Mutating a nanobody against a bacterial acylphosphatase

The starting design was a 119-residue nanobody that sat against a helix of an acylphosphatase from Planctomycetota, making most of its contacts through CDR2. All structures and changes in binding described here were computed, not measured.

Target: MSADRSTSASSSHSNARREIRFSGHVQGVGFRYTTQDIARQFDVRGYVRNLPDGKVELIVEGDEREIDRLVRSIENRMGSFIRNVTSSLMPATGEFRDFSIRH

Starting nanobody: QVQLAETGGGLVQPGGARTLSCAASESISSFNGMGWYRQAPGKPRELVAEITRFGSTLYGDSLKGRFTISRDNAANTVNLQMNNLAPEDTALYYCNARRVRGIDPDNYWGQGTQVTVSS

This is the structural model for those sequences.
Amino acid sequence: MSADRSTSASSSHSNARREIRFSGHVQGVGFRYTTQDIARQFDVRGYVRNLPDGKVELIVEGDEREIDRLVRSIENRMGSFIRNVTSSLMPATGEFRDFSIRH
Amino acid sequence: QVQLAETGGGLVQPGGARTLSCAASESISSFNGMGWYRQAPGKPRELVAEITRFGSTLYGDSLKGRFTISRDNAANTVNLQMNNLAPEDTALYYCNARRVRGIDPDNYWGQGTQVTVSS
Repeated sequence: MSADRSTSASSSHSNARREIRFSGHVQGVGFRYTTQDIARQFDVRGYVRNLPDGKVELIVEGDEREIDRLVRSIENRMGSFIRNVTSSLMPATGEFRDFSIRH
Repeated sequence: QVQLAETGGGLVQPGGARTLSCAASESISSFNGMGWYRQAPGKPRELVAEITRFGSTLYGDSLKGRFTISRDNAANTVNLQMNNLAPEDTALYYCNARRVRGIDPDNYWGQGTQVTVSS
């Protein structure tokens, strides 16, 4: 029997997207500008914006570990304003070239 | 004064599993996050895993999937399940807790628990 030694290909983790909602006293406290400032430290793309329901939406694409580091940094810096965090993980769309604040 | 106590270290065979536990002298909810770091002789201390009070996790490179961090609020512990251990995982494992009081977090450390993976 001939040995067929195949190496499993790893999925590209730089192809990740998270859609995140922060709830609490998160609007009017500099949350979006703090998020943008933090995001400059990581290789991520996307946007942050206030939602009409009072939450803050963060849509971010990049390497999954970079996204996790970003989220940890936001939670560390803004944690006193946050009551709850929800998120969904999905494949990146590739639609973003930078990280910005949207209105 | 914050105190962190690690348990669960010891000798384990390659391929084996081990659960580390970190008990805190304060409610674990009072910290912004808690986690595990490890240091092998002659190497820098490196992140193993951490979990925030909101449940967000971060793992060291290539450790996600083998290692799982969790909070146990009833026991007031943060636990690290380690699976498929290899000699490269031999290290002193430290519990860390952080509390944000302004811009930079305060970090608290346990004394460490040794995990040794050998035949």

Numbering runs sequentially along each chain, without an antibody scheme. In CDR2, E50 formed a salt bridge with target R72, T52 and S56 hydrogen-bonded to target E75, and F54 lay against target E75, G79, I82, R83 and V85. Framework residues D61 and K64 paired with target R65 and E64, while CDR3 reached target N76. Each step mutated the parent, meaning the best design so far.

Step 1 made R53->T/T57->K in CDR2. R53 had hydrogen-bonded to the backbone of target G79, and T57 had grazed target D68. The variant was far inferior by the score and could not be placed confidently on the target. Threonine may be too short to reach G79, though the lysine could also have contributed.

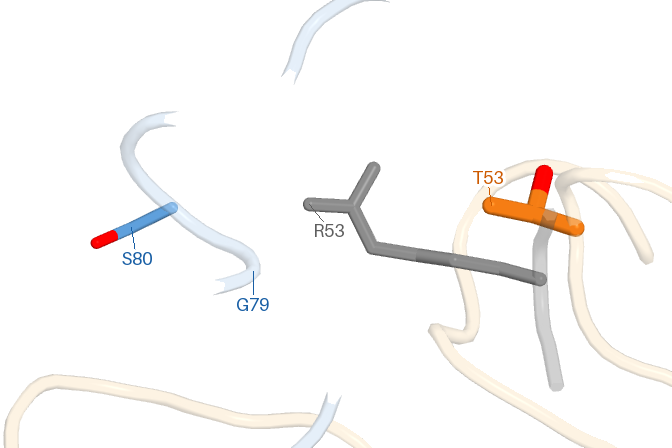
R53->T near target G79 and S80, with the old side chain gray, the new one orange and target residues blue. Here and below, any dashes link polar atoms that lie close in one sampled model; the description keeps to bonds found in a majority of the models.

Step 2 tried S30->N/L58->I/I103->G, one mutation in each CDR. Only L58 had steady contacts, resting on target D68, R69 and R72. The result was a poorer predicted binder with an uncertain placement. Isoleucine branches nearer the backbone and may fit differently, while glycine may loosen CDR3.

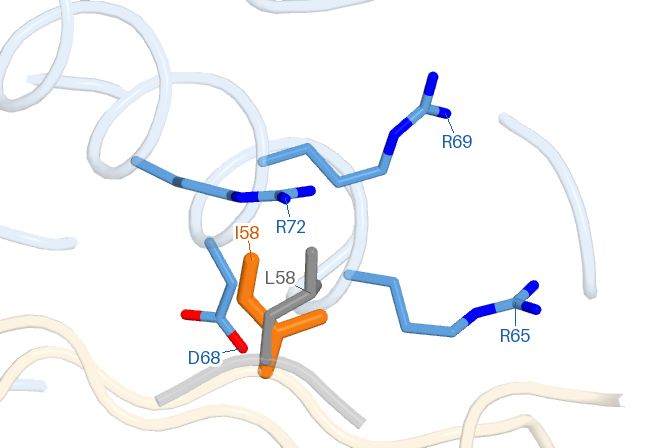
L58->I beside target R65, D68, R69 and R72.

In step 3, T52->P/R53->P/L58->Y replaced the hydrogen-bonding partners of target E75 and G79, along with the leucine on the helix. This was expected to hurt binding greatly, and no reliable pose emerged. Consecutive prolines lack those donor groups and could distort CDR2.

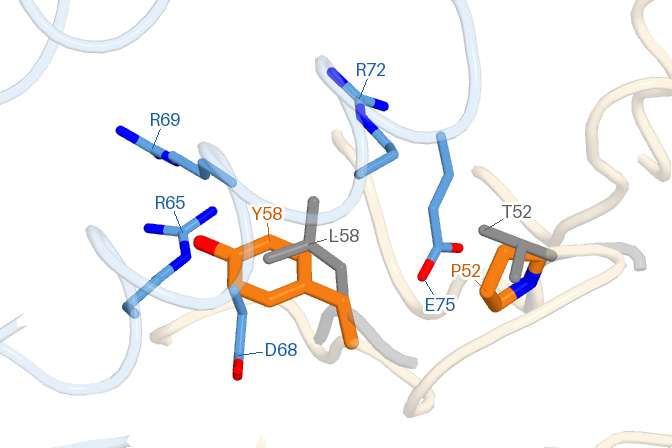
L58->Y and T52->P overlaid on the parent's pose, with target R65, D68, R69, R72 and E75.

Step 4, L58->I/D104->L, changed the same leucine and a CDR3 aspartate with no lasting target contact. Predicted binding fell sharply, leaving no trustworthy pose. Isoleucine 58 had now appeared in two setbacks, but never alone, so its share was unclear.

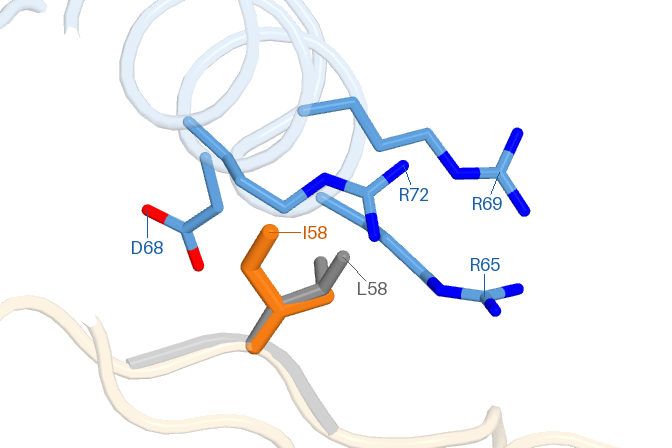
L58->I overlaid on the parent's pose, with target R65, D68, R69 and R72.

Step 5 combined S56->R/R98->G/V100->W. S56 had bonded to target E75. In CDR3, R98 had hydrogen-bonded to target N76 while lying near the like-charged target R72, and V100 had rested on that same asparagine. The combination was inferior by the score, and its placement was unresolved. Lost hydrogen bonds or crowding by two larger side chains may have outweighed any relief of repulsion.

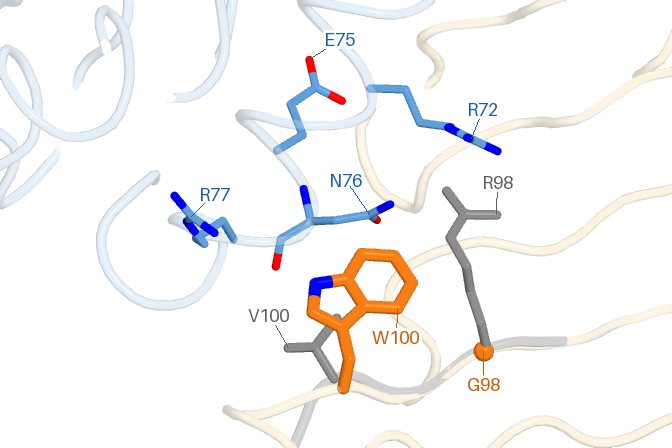
V100->W and R98->G overlaid on the parent's pose, with target R72, E75, N76 and R77.

Step 6 introduced T52->H/Y59->D. T52 had bonded to target E75, and the backbone of Y59 to target R65. These mutations were predicted to diminish binding severely and gave no dependable pose. A histidine ring may not fit where the small hydroxyl had served.

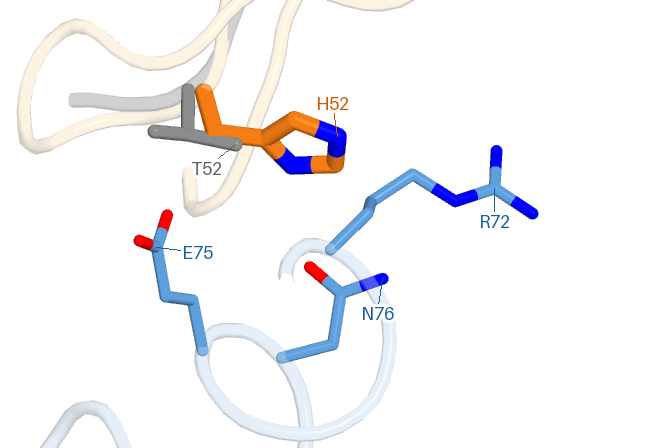
T52->H overlaid on the parent's pose, with target R72, E75 and N76.

Step 7 made I103->P/N107->Q at two CDR3 positions with no steady hold on the target. The variant was a better predicted binder and became the parent. Neither new residue made a steady contact, so contacts at these positions do not explain the gain. Proline may have stiffened the loop, but the two mutations were not separated.

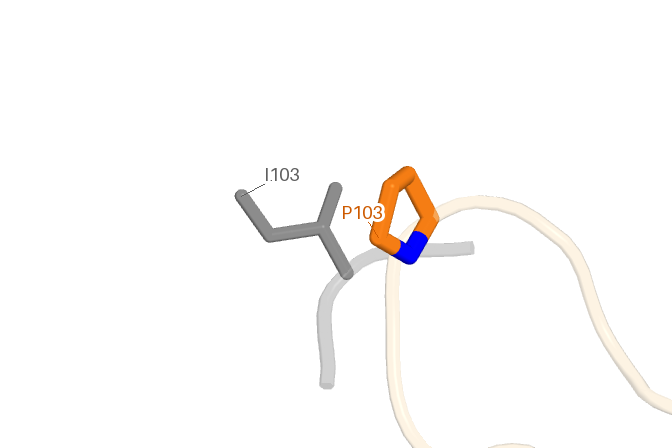
I103->P, with no target residue close enough to be drawn.

Step 8, E50->P/T52->E/V100->T, altered the nanobody's partners for target R72, E75 and N76, respectively. It was far inferior by the score, with no convincing pose. Proline cannot form the salt bridge, and a glutamate at 52 would probably repel target E75.

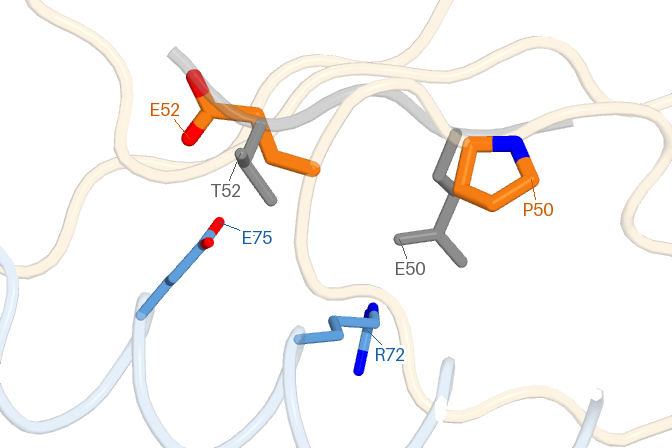
E50->P and T52->E overlaid on the parent's pose, with target R72 and E75.

Step 9 tried L58->V/Y59->N. In this parent, L58 lay on target D68 and R69, and Y59 only brushed target R65. The pair was expected to hurt binding. V58 sat against target D68 and R72, while N59 had no steady contact. Nanobody D61 gained packing on target R65 and a salt bridge to target R69, but nanobody K64 lost its bridge to target D68. These exchanges do not clearly account for the decline.

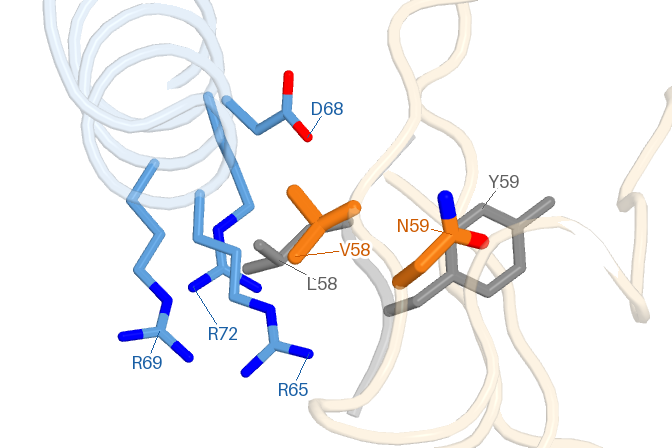
L58->V and Y59->N beside target R65, D68, R69 and R72.

In step 10, E50->M/L58->Y replaced the glutamate paired with target R72 and the leucine on target D68 and R69. A much poorer predicted binder resulted, without a credible pose. Methionine cannot balance the arginine's charge, and tyrosine may be too bulky against the helix.

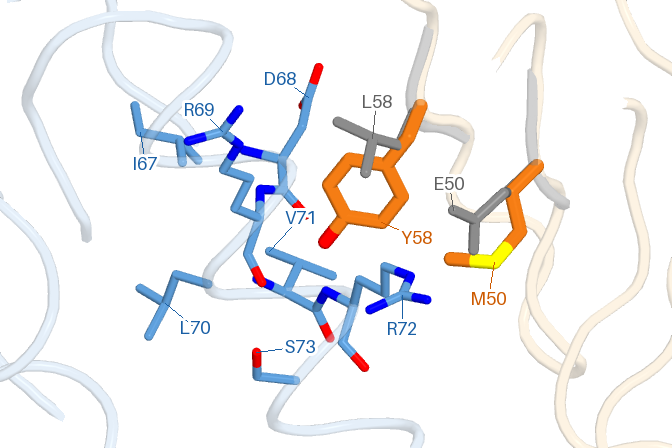
L58->Y and E50->M overlaid on the parent's pose, with target I67 through S73.

Step 11 made T52->R/R53->V/F54->I, changing the residues bonded to target E75 and G79 and the ring that reached target I82, R83 and V85. The trio was predicted to diminish binding greatly, and no pose could be trusted. Two hydrogen bonds and a broad aromatic contact were probably disturbed together.

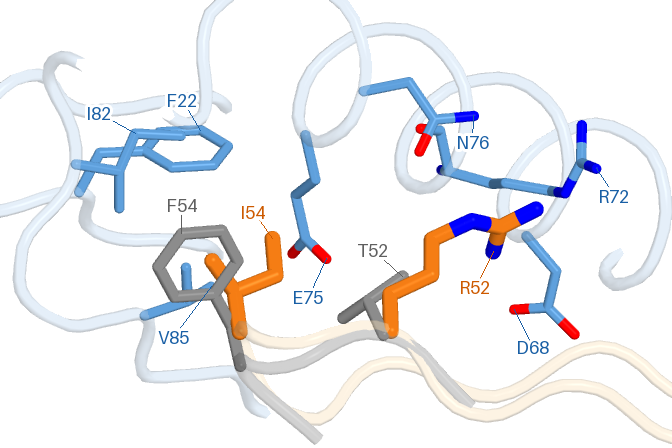
F54->I and T52->R overlaid on the parent's pose, with target F22, D68, R72, E75, N76, I82 and V85.

Step 12 was L58->V/Y59->N/R98->Y. As before, L58 lay on target D68 and R69 and Y59 brushed target R65, while R98 stood near the positive target R72. This variant was far superior by the score and became the parent. Y98 packed against target N76 and hydrogen-bonded to it, V58 met target D68 and R72, and N59 grazed target R69. Nanobody D61 gained a salt bridge to target R69, whereas nanobody K64 lost those to target E64 and D68. Step 9 differed only in retaining R98, so the tyrosine earned the credit in this background. It probably removed repulsion while adding a snug polar contact.

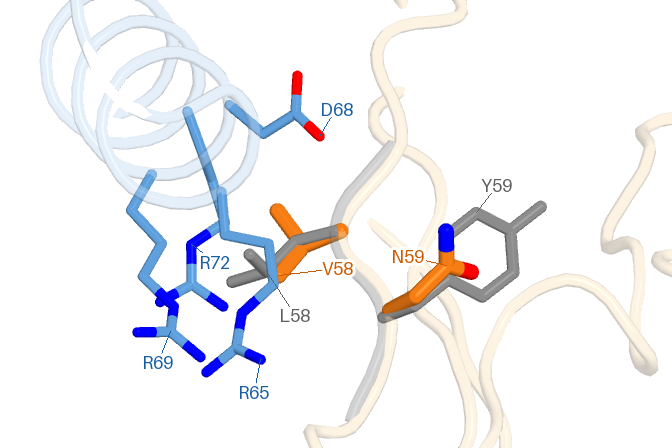
L58->V and Y59->N next to target R65, D68, R69 and R72.

Step 13, R53->S/Y98->S, shortened the side chains bonded to target G79 and N76. It was expected to hurt binding badly, and the placement became uncertain. Serine has a hydroxyl, but probably lacks the reach needed at either position.

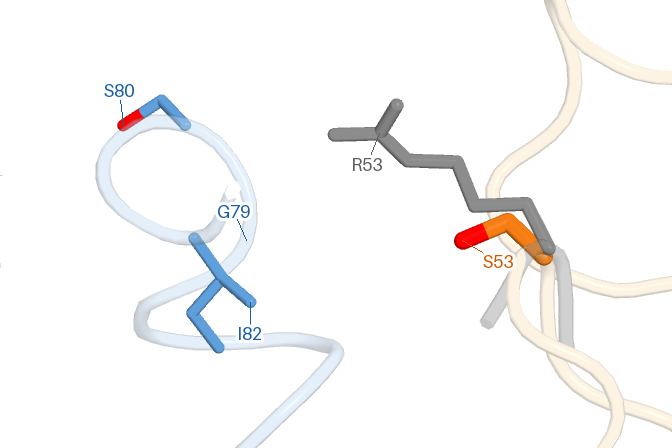
R53->S overlaid on the parent's pose, with target G79, S80 and I82.

Step 14 made V58->E/N59->D/V100->I. V58 had rested on target D68 and R72, N59 had grazed target R69, and V100 had lain on target N76. By the score the variant was far inferior, and it lacked a reliable pose. Despite the nearby arginines, the added acids may have been repelled by target D68.

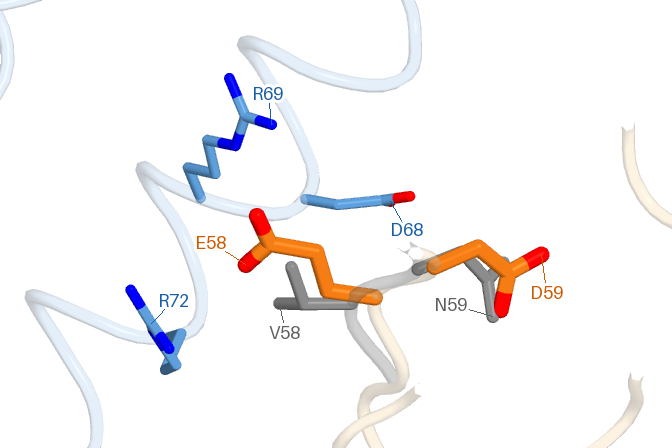
V58->E and N59->D overlaid on the parent's pose, with target D68, R69 and R72.

Step 15 tried N32->Q/F54->H/V58->Q. N32 in CDR1 had scarcely touched target N76, F54 had covered the patch around target I82 and V85, and V58 had met target D68 and R72. This was a far poorer predicted binder with no settled pose. Making two nonpolar contacts more polar may have weakened their packing.

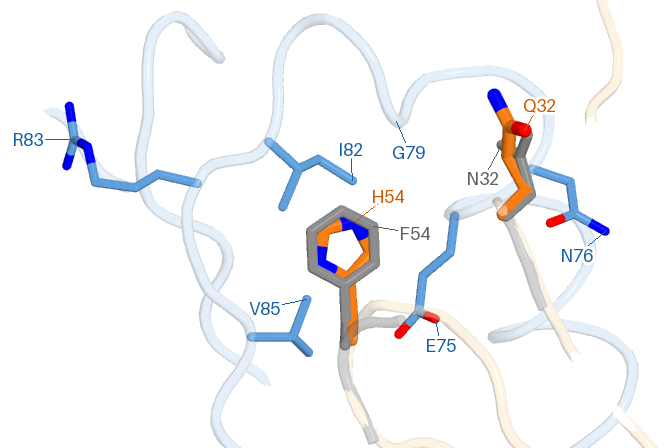
F54->H and N32->Q overlaid on the parent's pose, with target E75, N76, G79, I82, R83 and V85.

Step 16, E50->V/Y98->N, replaced the partners of target R72 and N76. The pair was predicted to diminish binding greatly and yielded no dependable pose. Valine cannot make the salt bridge, and asparagine probably cannot match the packing of a tyrosine ring.

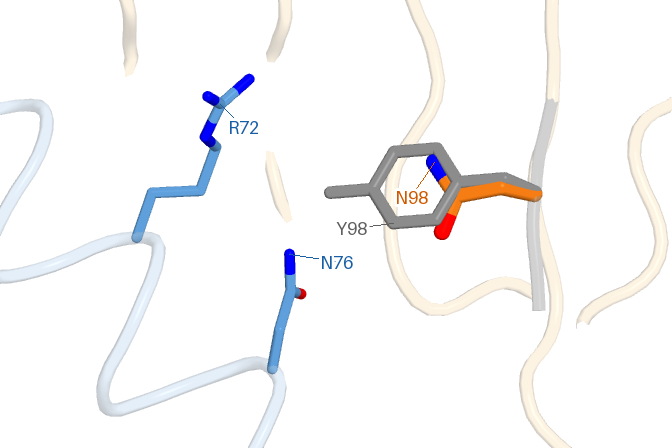
Y98->N overlaid on the parent's pose, with target R72 and N76.

The best design was that of step 12, carrying L58->V/Y59->N/R98->Y/I103->P/N107->Q. It was a far better predicted binder than the start, although its modelled interface was only moderately confident.

Final nanobody: QVQLAETGGGLVQPGGARTLSCAASESISSFNGMGWYRQAPGKPRELVAEITRFGSTVNGDSLKGRFTISRDNAANTVNLQMNNLAPEDTALYYCNAYRVRGPDPDQYWGQGTQVTVSS

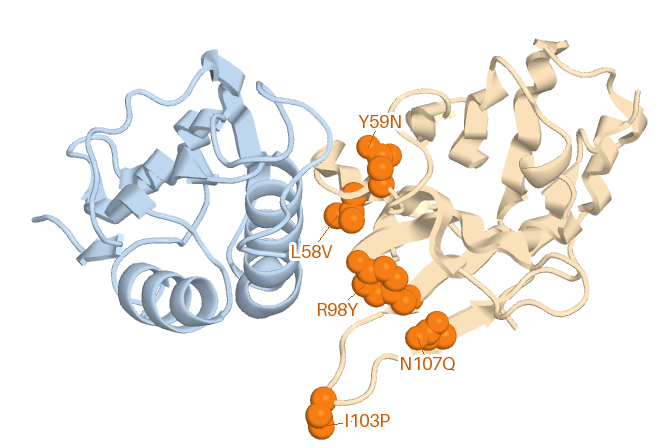
The final complex, with the target pale blue, the nanobody pale orange and side chains differing from the start shown as orange spheres.

The predictions favor a binder that matches the charges along this target's helix. Target R72 suits an acid at nanobody position 50, and target R65 and R69 an acid at 61. Target E75 suits small hydroxyl side chains at 52 and 56, and the backbone of target G79 a long donor such as arginine at 53. The patch around target I82 and V85 suits phenylalanine at 54, while a modest aliphatic residue at 58 fits against target D68 and R72. The clearest preference is for tyrosine over arginine at 98, bonding to target N76 alongside the nanobody's V100.

The predictions argue against a positive charge at 98 near target R72, new acids facing target D68 or E75, prolines in CDR2, and bulky or polar residues at 58. Most of these warnings rest on combined mutations without reliable poses, so they are less certain than the case for tyrosine at 98.